Scientist: The target is a PB1 domain-containing protein from Opisthorchiidae.

Target sequence: MPVVKIHLKLPEPKKPEVCRWTPNKPLNDLTIKDIHNRCEKMDDGTYDNYSIRWNDGTDMCLITNNDQLREAIRLQRAKIKDTEEEFSFYVEAHPPVKSAGGRPAARPR

Starting antibody Fv, numbered sequentially along each chain: VH: QVQLQESGPGLVKPSETLSLTCSVSGASISGASNIWIRQPAGKGLEWIGRFRQEGLTDYNPSLRSRVTMSVDTSKNQFSLKLTSVTAADTAVYYCARRTVGDEDLSLRVYWGQGTLVTVSS VL: DIQMTQSPATLSASVGDRVSITCRASQSVSKYLAWYQQKPGKAPKLLIYKASTLASGVPSRFSGSGSGSEFTLTISSLQPDDFAIYYCQQIFGDSHTFGQGTKVEIK

Computed backbone of the complex, before any changes:
Amino acid sequence: MPVVKIHLKLPEPKKPEVCRWTPNKPLNDLTIKDIHNRCEKMDDGTYDNYSIRWNDGTDMCLITNNDQLREAIRLQRAKIKDTEEEFSFYVEAHPPVKSAGGRPAARPR
Amino acid sequence: QVQLQESGPGLVKPSETLSLTCSVSGASISGASNIWIRQPAGKGLEWIGRFRQEGLTDYNPSLRSRVTMSVDTSKNQFSLKLTSVTAADTAVYYCARRTVGDEDLSLRVYWGQGTLVTVSS
Amino acid sequence: DIQMTQSPATLSASVGDRVSITCRASQSVSKYLAWYQQKPGKAPKLLIYKASTLASGVPSRFSGSGSGSEFTLTISSLQPDDFAIYYCQQIFGDSHTFGQGTKVEIK
Repeated sequence: MPVVKIHLKLPEPKKPEVCRWTPNKPLNDLTIKDIHNRCEKMDDGTYDNYSIRWNDGTDMCLITNNDQLREAIRLQRAKIKDTEEEFSFYVEAHPPVKSAGGRPAARPR
Repeated sequence: QVQLQESGPGLVKPSETLSLTCSVSGASISGASNIWIRQPAGKGLEWIGRFRQEGLTDYNPSLRSRVTMSVDTSKNQFSLKLTSVTAADTAVYYCARRTVGDEDLSLRVYWGQGTLVTVSS
Repeated sequence: DIQMTQSPATLSASVGDRVSITCRASQSVSKYLAWYQQKPGKAPKLLIYKASTLASGVPSRFSGSGSGSEFTLTISSLQPDDFAIYYCQQIFGDSHTFGQGTKVEIK
């Protein structure tokens, strides 16, 4: 059974958390929503906004959709030695944005 | 001080689409759960759905075929559409925002005042 | 879909009484359970989250306990302001279902 390792970075002062997780579905059926839902449980429902990355050996590559997730899984699988399938994702939880009216770059009149 | 306000028609004809908008002030709709809940008169609360971010919307399975949530970030608003309404959809509709306090990291849930939507000919 | 069942449906009590309301889930929701208070004509107010964590500004006479599939809200000494309807809500599943409510009223 493939194992997913979630490295969750939380806003300070909370320490990062790492969790090993075996999804209830084949890895090819894993979705961005599945990862978000797992992170939500890791932080006890505290945050709702996450960014997901994976390490391709040189860069921390962003995953924003299911196509990118599939590609990350395919490329990680191609590099894994034969003894254990373990797939790492690096997730950052984001605090709410403090902005009246939702305009992050609002200019004066 | 985060405030939520529901707006939309208070009367909707059967078979038509109920449309509501929640306007949020004091915080961005990004980075929180944006939620619709309803309550028929004299009855309990029914969770309708939530929007977290693009591609991450969850709906009550009993309503999923008729419900759509959307967001307008430029207006800091999120909206509900419920199609093919009947008298059973008459209720007070609340919007809510579930988030964390930025100073104490405690869970906060903000509610609008609620708006009555009546489905009647 | 996770069903939440509250008991009792109605609870009659006097000021000063210790009262308890039970919420049962159709499957385990771990600790992802909240309690709300609602008064007539008002939106609900969060009392408890994560089964036992008191929300900001909520009086300490309110407490929550339980995990998995059975949860209890306790009011240690009922006050006049506490006569209301109480709802549990699970946030474990994809759909965040409420219990049907428990009305606490004057005996």

All structures and binding effects here are predicted rather than measured.

The first trial is heavy-chain L56I, in CDR-H2. The leucine rests against target K33 and H36. What happens?

Colleague: Predicted affinity decreases sharply, and no reliable binding pose emerges. Isoleucine branches closer to the backbone, which may fit this helix poorly in the starting design.

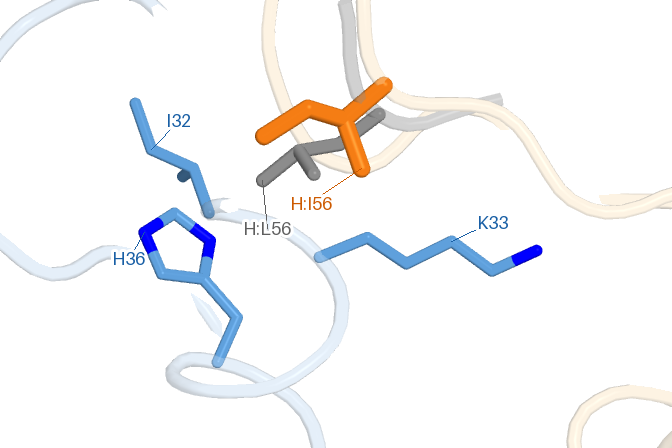
Heavy-chain L56I beside target I32, K33 and H36, with the old side chain gray, the new one orange and target residues blue. The close-ups each come from a single predicted structure, whose polar contacts are dashed; the text follows the consensus of the predictions, so the two can differ.

Scientist: What about heavy-chain V100T/D102T in CDR-H3? V100 contacts target T46, Y47 and P96, while D102 forms a salt bridge with target K98.

Colleague: The ranking hardly moves. T100 keeps T46 and Y47, and T102 only grazes P96. The salt bridge disappears, so it may be dispensable.

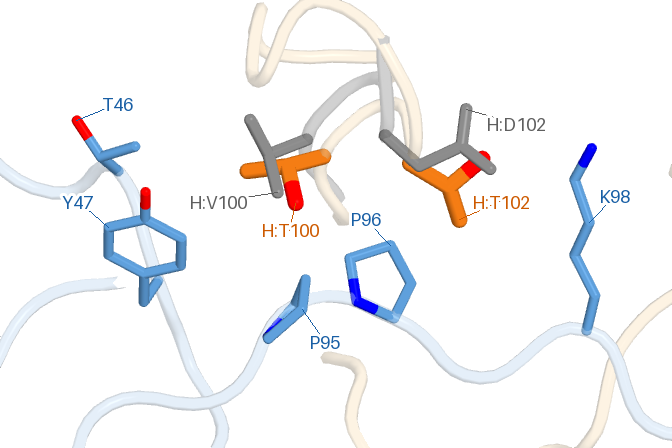
Heavy-chain V100T/D102T with target T46, Y47, P96 and K98.

Scientist: And heavy-chain L56N, replacing the leucine against target K33 and H36?

Colleague: It ranks far worse, without a dependable pose. A polar amide is probably a poor substitute for hydrocarbon against the lysine's stem and the histidine ring.

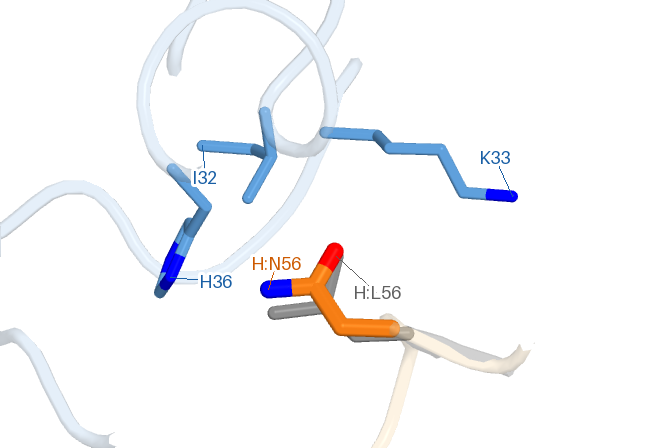
Heavy-chain L56N, overlaid on the earlier pose, near target K33 and H36.

Scientist: Light-chain Y32V/F92Y changes CDR-L1 and CDR-L3. Both original residues touch and hydrogen-bond with target K41, and Y32 also meets D44.

Colleague: Predicted affinity is about the same. The pose shifts, with V32 touching D44, Y92 touching K41, and both hydrogen bonds gone. Light-chain K31 loses its salt bridge to D44, and light-chain K50 approaches the like-charged target K14. This region seems to tolerate rearrangement.

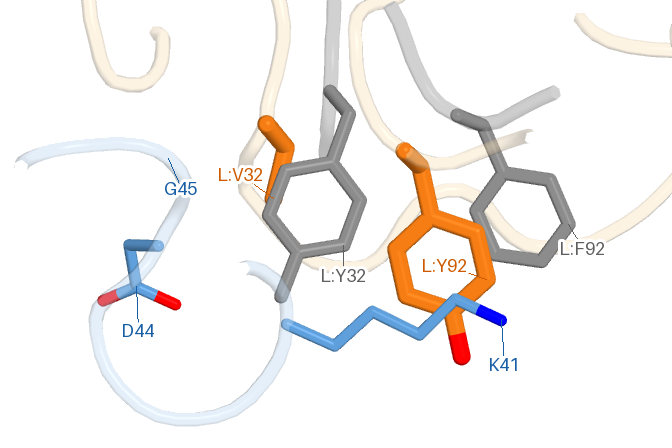
Light-chain Y32V/F92Y with target K41, D44 and G45.

Scientist: How does heavy-chain R52Q/R98Y fare? R52 hydrogen-bonds to target N37, pairs with E40 and touches D48. R98 bonds to the G45 backbone and pairs with D48.

Colleague: Far worse, and the pose becomes uncertain. Removing positive charge opposite an acidic patch is the likely cause, though either mutation could be responsible.

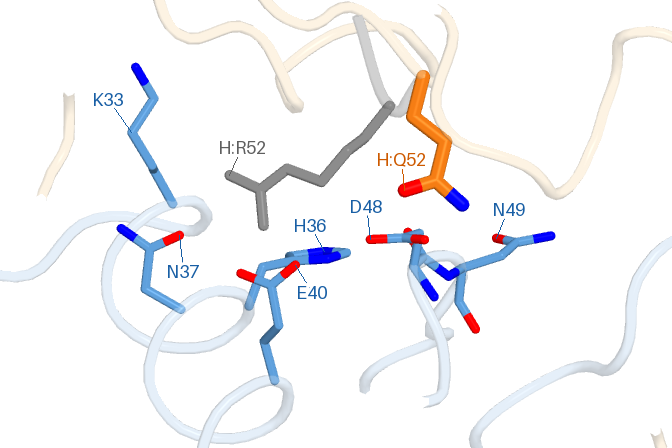
Heavy-chain R52Q, overlaid on the earlier pose, near target N37, E40 and D48.

Scientist: Heavy-chain R50H alters another CDR-H2 arginine, which forms a salt bridge with target E40.

Colleague: That brings a large decrease in predicted affinity, with no convincing placement. Histidine is shorter and mostly neutral, so it probably cannot sustain the pairing.

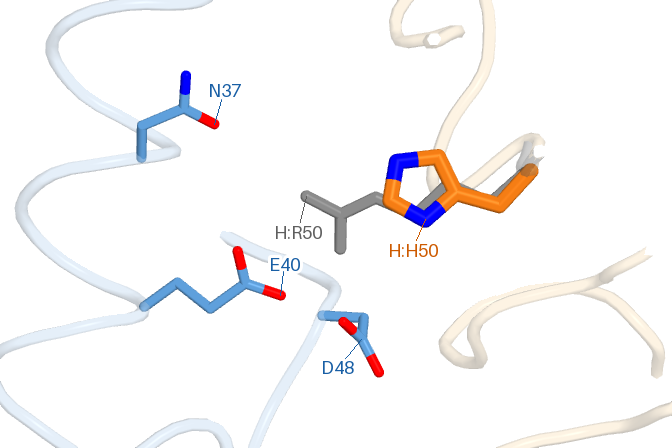
Heavy-chain R50H, overlaid on the earlier pose, near target N37, E40 and D48.

Scientist: Take heavy-chain A27P/L56I. A27, in CDR-H1, skims target V97 and S99, and L56 lies against K33 and H36.

Colleague: The pair ranks much worse, and its pose is unresolved. L56I alone does likewise on this reference, so we learn little about the proline.

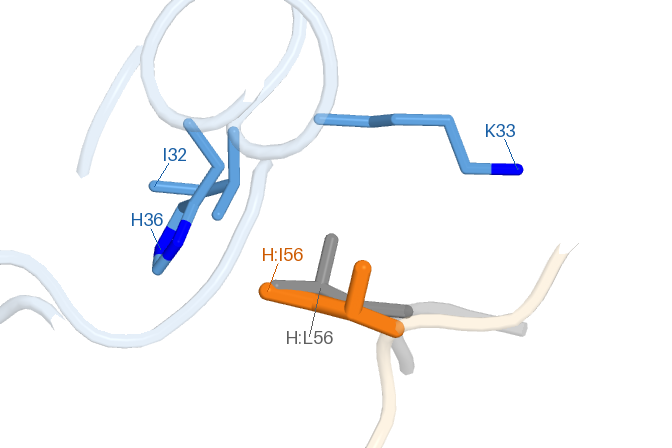
Heavy-chain L56I, overlaid on the earlier pose, near target I32, K33 and H36.

Scientist: What of heavy-chain R52K with light-chain K31R? R52 engages target N37, E40 and D48, while K31 pairs with D44.

Colleague: Predicted affinity decreases steeply, leaving no trustworthy pose. Both charges survive, so charge alone seems insufficient. Arginine's broad hydrogen-bonding tip may matter at heavy-chain 52, but the mutations aren't separated.

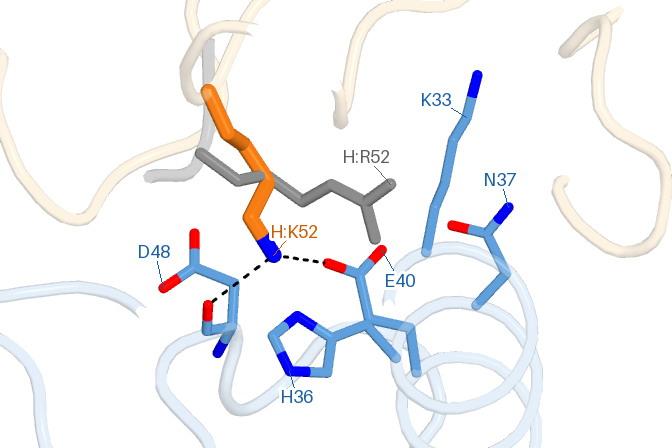
Heavy-chain R52K with target N37, E40 and D48.

Scientist: Light-chain S30E changes a CDR-L1 serine that has no consistent target contact.

Colleague: It ranks better and becomes the reference. The glutamate makes no lasting contact either, but light-chain K50 gains a salt bridge with target D44. The effect may be indirect, and the contacts don't establish how.

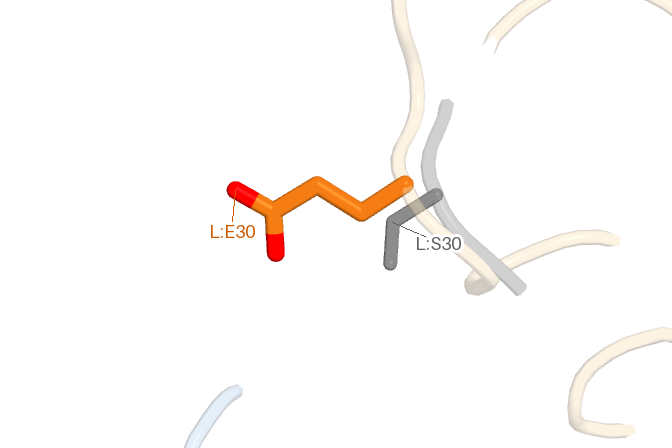
Light-chain S30E, with no target residue close enough to draw.

Scientist: Next is heavy-chain V100W/L105F. V100 sits against target T46, Y47 and P96, and L105 brushes E12, P13, T46 and Y47.

Colleague: This ranks worse than the reference. W100 adds P95 and F105 settles against P13, but elsewhere heavy-chain S28 loses its backbone bond to V97, and heavy-chain R50 and R98 lose salt bridges to D48 and E40, respectively. The extra bulk may disturb the surrounding fit.

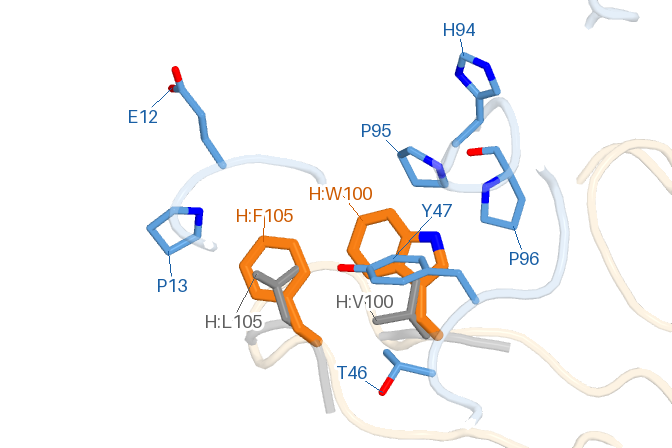
Heavy-chain V100W/L105F with target P13, T46, Y47, P95 and P96.

Scientist: And light-chain Y32L? The tyrosine leans on target K41 and hydrogen-bonds to its backbone.

Colleague: Predicted affinity increases, making this the reference. Leucine touches K41 and D44, although the hydrogen bond goes, as do the salt bridges from light-chain K31 and K50 to D44. A snug fit may count for more here than those polar contacts.

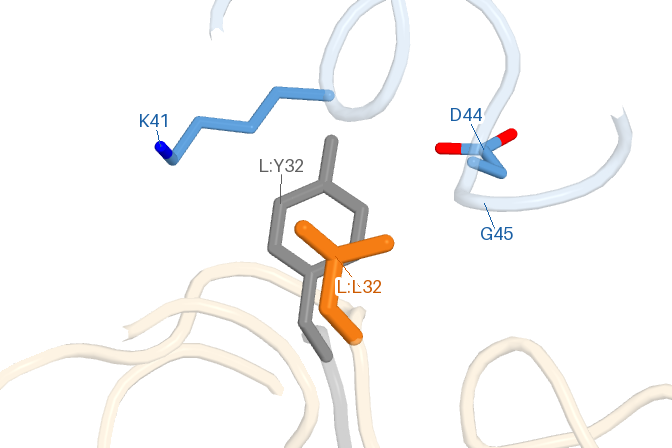
Light-chain Y32L with target K41, D44 and G45.

Scientist: Suppose heavy-chain A32H joins light-chain L32Q. The alanine just reaches target D48, and the leucine contacts K41 and D44.

Colleague: There is no appreciable change in rank. H32 meets P96, and Q32 adds G45 to the leucine's contacts. Touching more residues isn't automatically useful, and the light-chain position apparently needn't be hydrophobic.

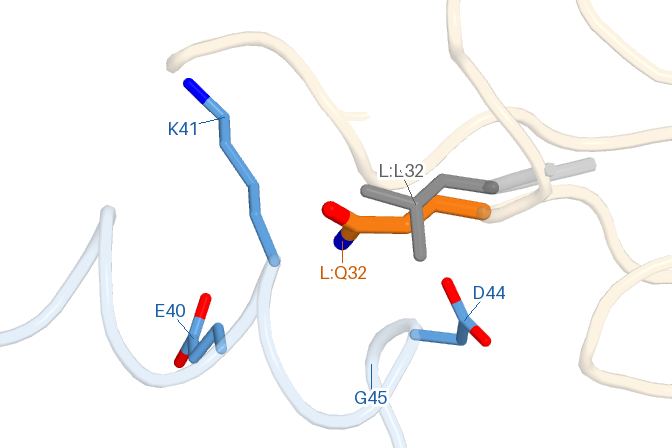
Light-chain L32Q with target K41, D44 and G45.

Scientist: Consider heavy-chain G31Y/R98K. G31, in CDR-H1, has faint contact with target N49 and P96. In this reference, R98 hydrogen-bonds to the G45 backbone.

Colleague: The design ranks better, and both mutations carry forward. Y31 lies against target N49, R107 and P108, while K98 keeps the G45 bond and pairs with D48. Heavy-chain L105 picks up P95, and light-chain L32 and I91 pick up G45. The ring's added surface and the salt bridge could each contribute.

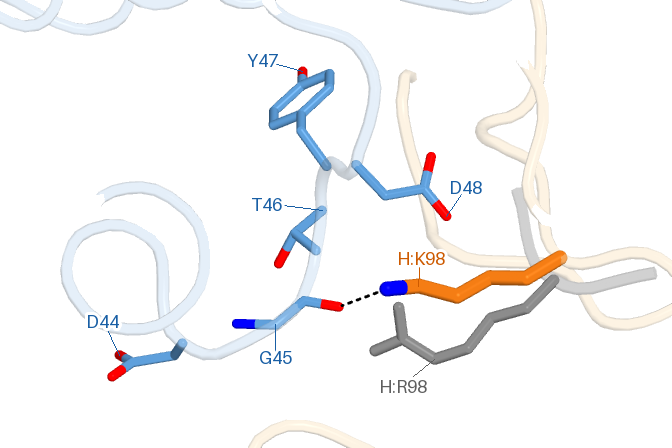
Heavy-chain R98K with target G45, T46 and D48.

Scientist: What happens with heavy-chain L56I/L107R? L56 now contacts target I32, K33 and H36, while L107, in CDR-H3, lightly touches G45 and T46.

Colleague: Predicted affinity increases, and the pair enters the reference. The pose shifts, I56 keeps the leucine's partners, and R107 hydrogen-bonds to the D44 and G45 backbone. Heavy-chain Y31 reaches H94, and heavy-chain R52 gains D48 contact and a backbone bond with N49. The heavy-chain D102 salt bridge to target K98 lapses, along with the L105–P95 and L32–G45 contacts just gained.

Scientist: Why is L56I acceptable now?

Colleague: Perhaps the arginine or the intervening mutations seat the antibody so that isoleucine fits. Nothing shows that isoleucine itself helps.

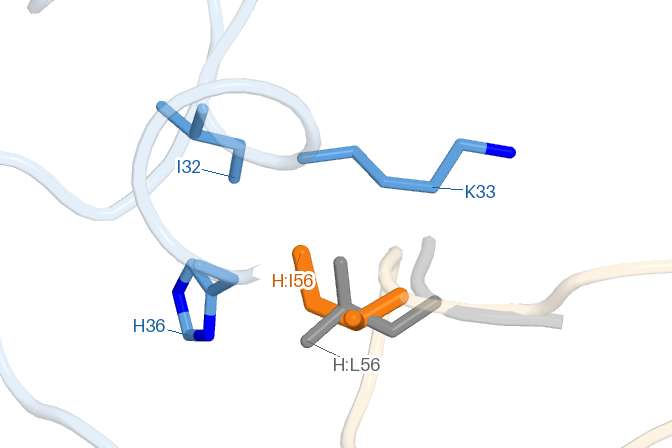
Heavy-chain L56I with target I32, K33 and H36.

Scientist: Heavy-chain V100N replaces the valine against target T46, Y47 and P96. How does it rank?

Colleague: Far worse. Asparagine retains only P96, and heavy-chain R52 loses its N49 bond, though heavy-chain D58 gains contact with K33. Threonine, shaped like valine, keeps T46 and Y47 in its earlier trial, so a compact branched shape probably matters more than being strictly nonpolar.

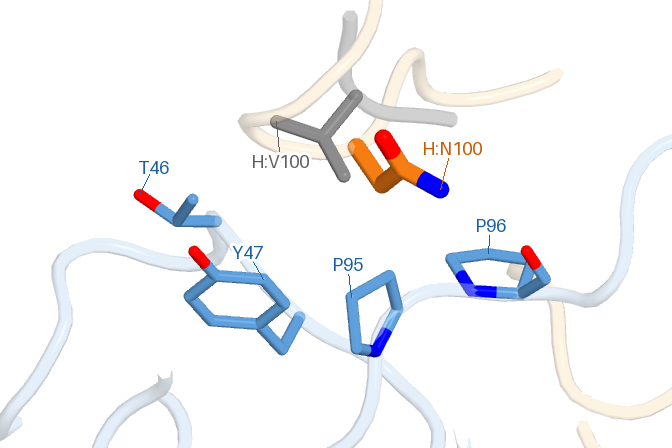
Heavy-chain V100N with target T46, Y47 and P96.

Scientist: And heavy-chain R52N/L105T? R52 engages target N37, E40, D48 and N49, and L105 rests on K14.

Colleague: Predicted affinity decreases greatly, and no credible pose remains. Asparagine lacks arginine's reach and charge. Every R52 replacement fares badly, which implicates that position, although each comes with another mutation.

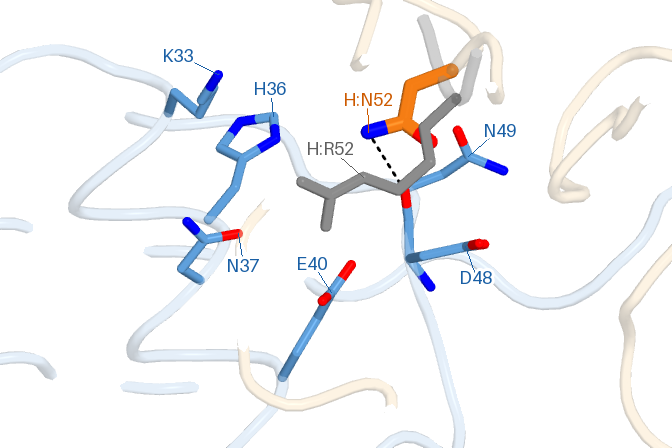
Heavy-chain R52N, overlaid on the earlier pose, near target N37, E40, D48 and N49.

Scientist: What about heavy-chain T57S with light-chain K50I? T57 hydrogen-bonds to target K33 through its own backbone, and K50, in CDR-L2, grazes D44.

Colleague: They rank level with the reference, which stays. Serine keeps the bond, as suits a backbone interaction, and I50 rests on D44. Heavy-chain D102 regains target K98, while heavy-chain Y31 loses H94 and R52 loses N49. These changes may offset one another.

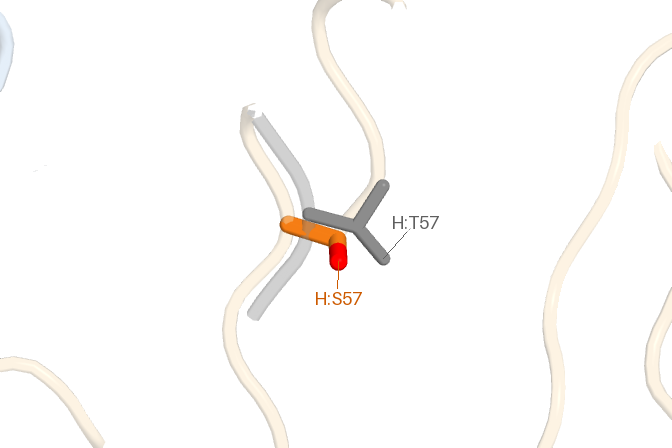
Heavy-chain T57S, with no target residue near enough to show.

Scientist: Which design is best overall?

Colleague: The one carrying heavy-chain G31Y/L56I/R98K/L107R and light-chain S30E/Y32L. It ranks far better than the start, with a confidently predicted interface.

Final sequence: VH: QVQLQESGPGLVKPSETLSLTCSVSGASISYASNIWIRQPAGKGLEWIGRFRQEGITDYNPSLRSRVTMSVDTSKNQFSLKLTSVTAADTAVYYCARKTVGDEDLSRRVYWGQGTLVTVSS VL: DIQMTQSPATLSASVGDRVSITCRASQSVEKLLAWYQQKPGKAPKLLIYKASTLASGVPSRFSGSGSGSEFTLTISSLQPDDFAIYYCQQIFGDSHTFGQGTKVEIK

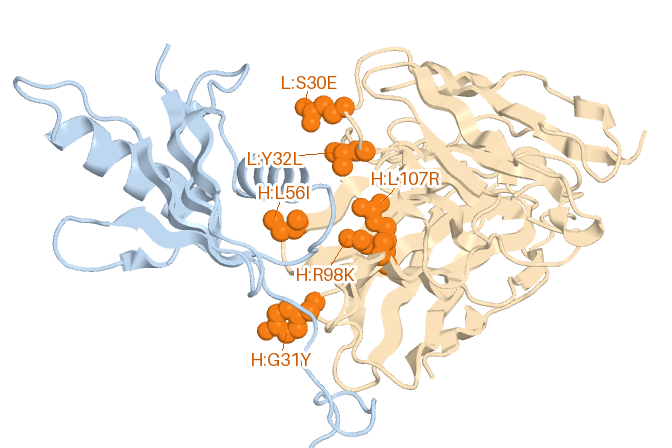
The final complex, with the target pale blue, the binder pale orange and the side chains that differ from the start as orange spheres.

Scientist: What does this target want from a binder?

Colleague: The predictions favor positive, hydrogen-bonding side chains facing target E40 and the loop from D44 to D48. On the heavy chain, that means arginines at 50 and 52 for E40, lysine at 98 for D48, and arginine at 107 for the loop's backbone. Heavy-chain S33 also bonds to D48, and heavy-chain D58 pairs with target K33.

Around that core, they favor a small branched residue at heavy-chain 100 against T46, Y47 and P96, and an aliphatic one at heavy-chain 56 against the helix, with isoleucine acceptable only in the later setting. Heavy-chain Y31 covers N49, H94, P96 and V97, though its benefit is never isolated, nor is that of heavy-chain K98 or R107. The light chain is more permissive, with glutamate favored at 30 and leucine over tyrosine at 32.

The predictions argue against replacing heavy-chain R50 or R52, putting asparagine at heavy-chain 56 or 100, or placing large aromatics at heavy-chain 100 and 105 together.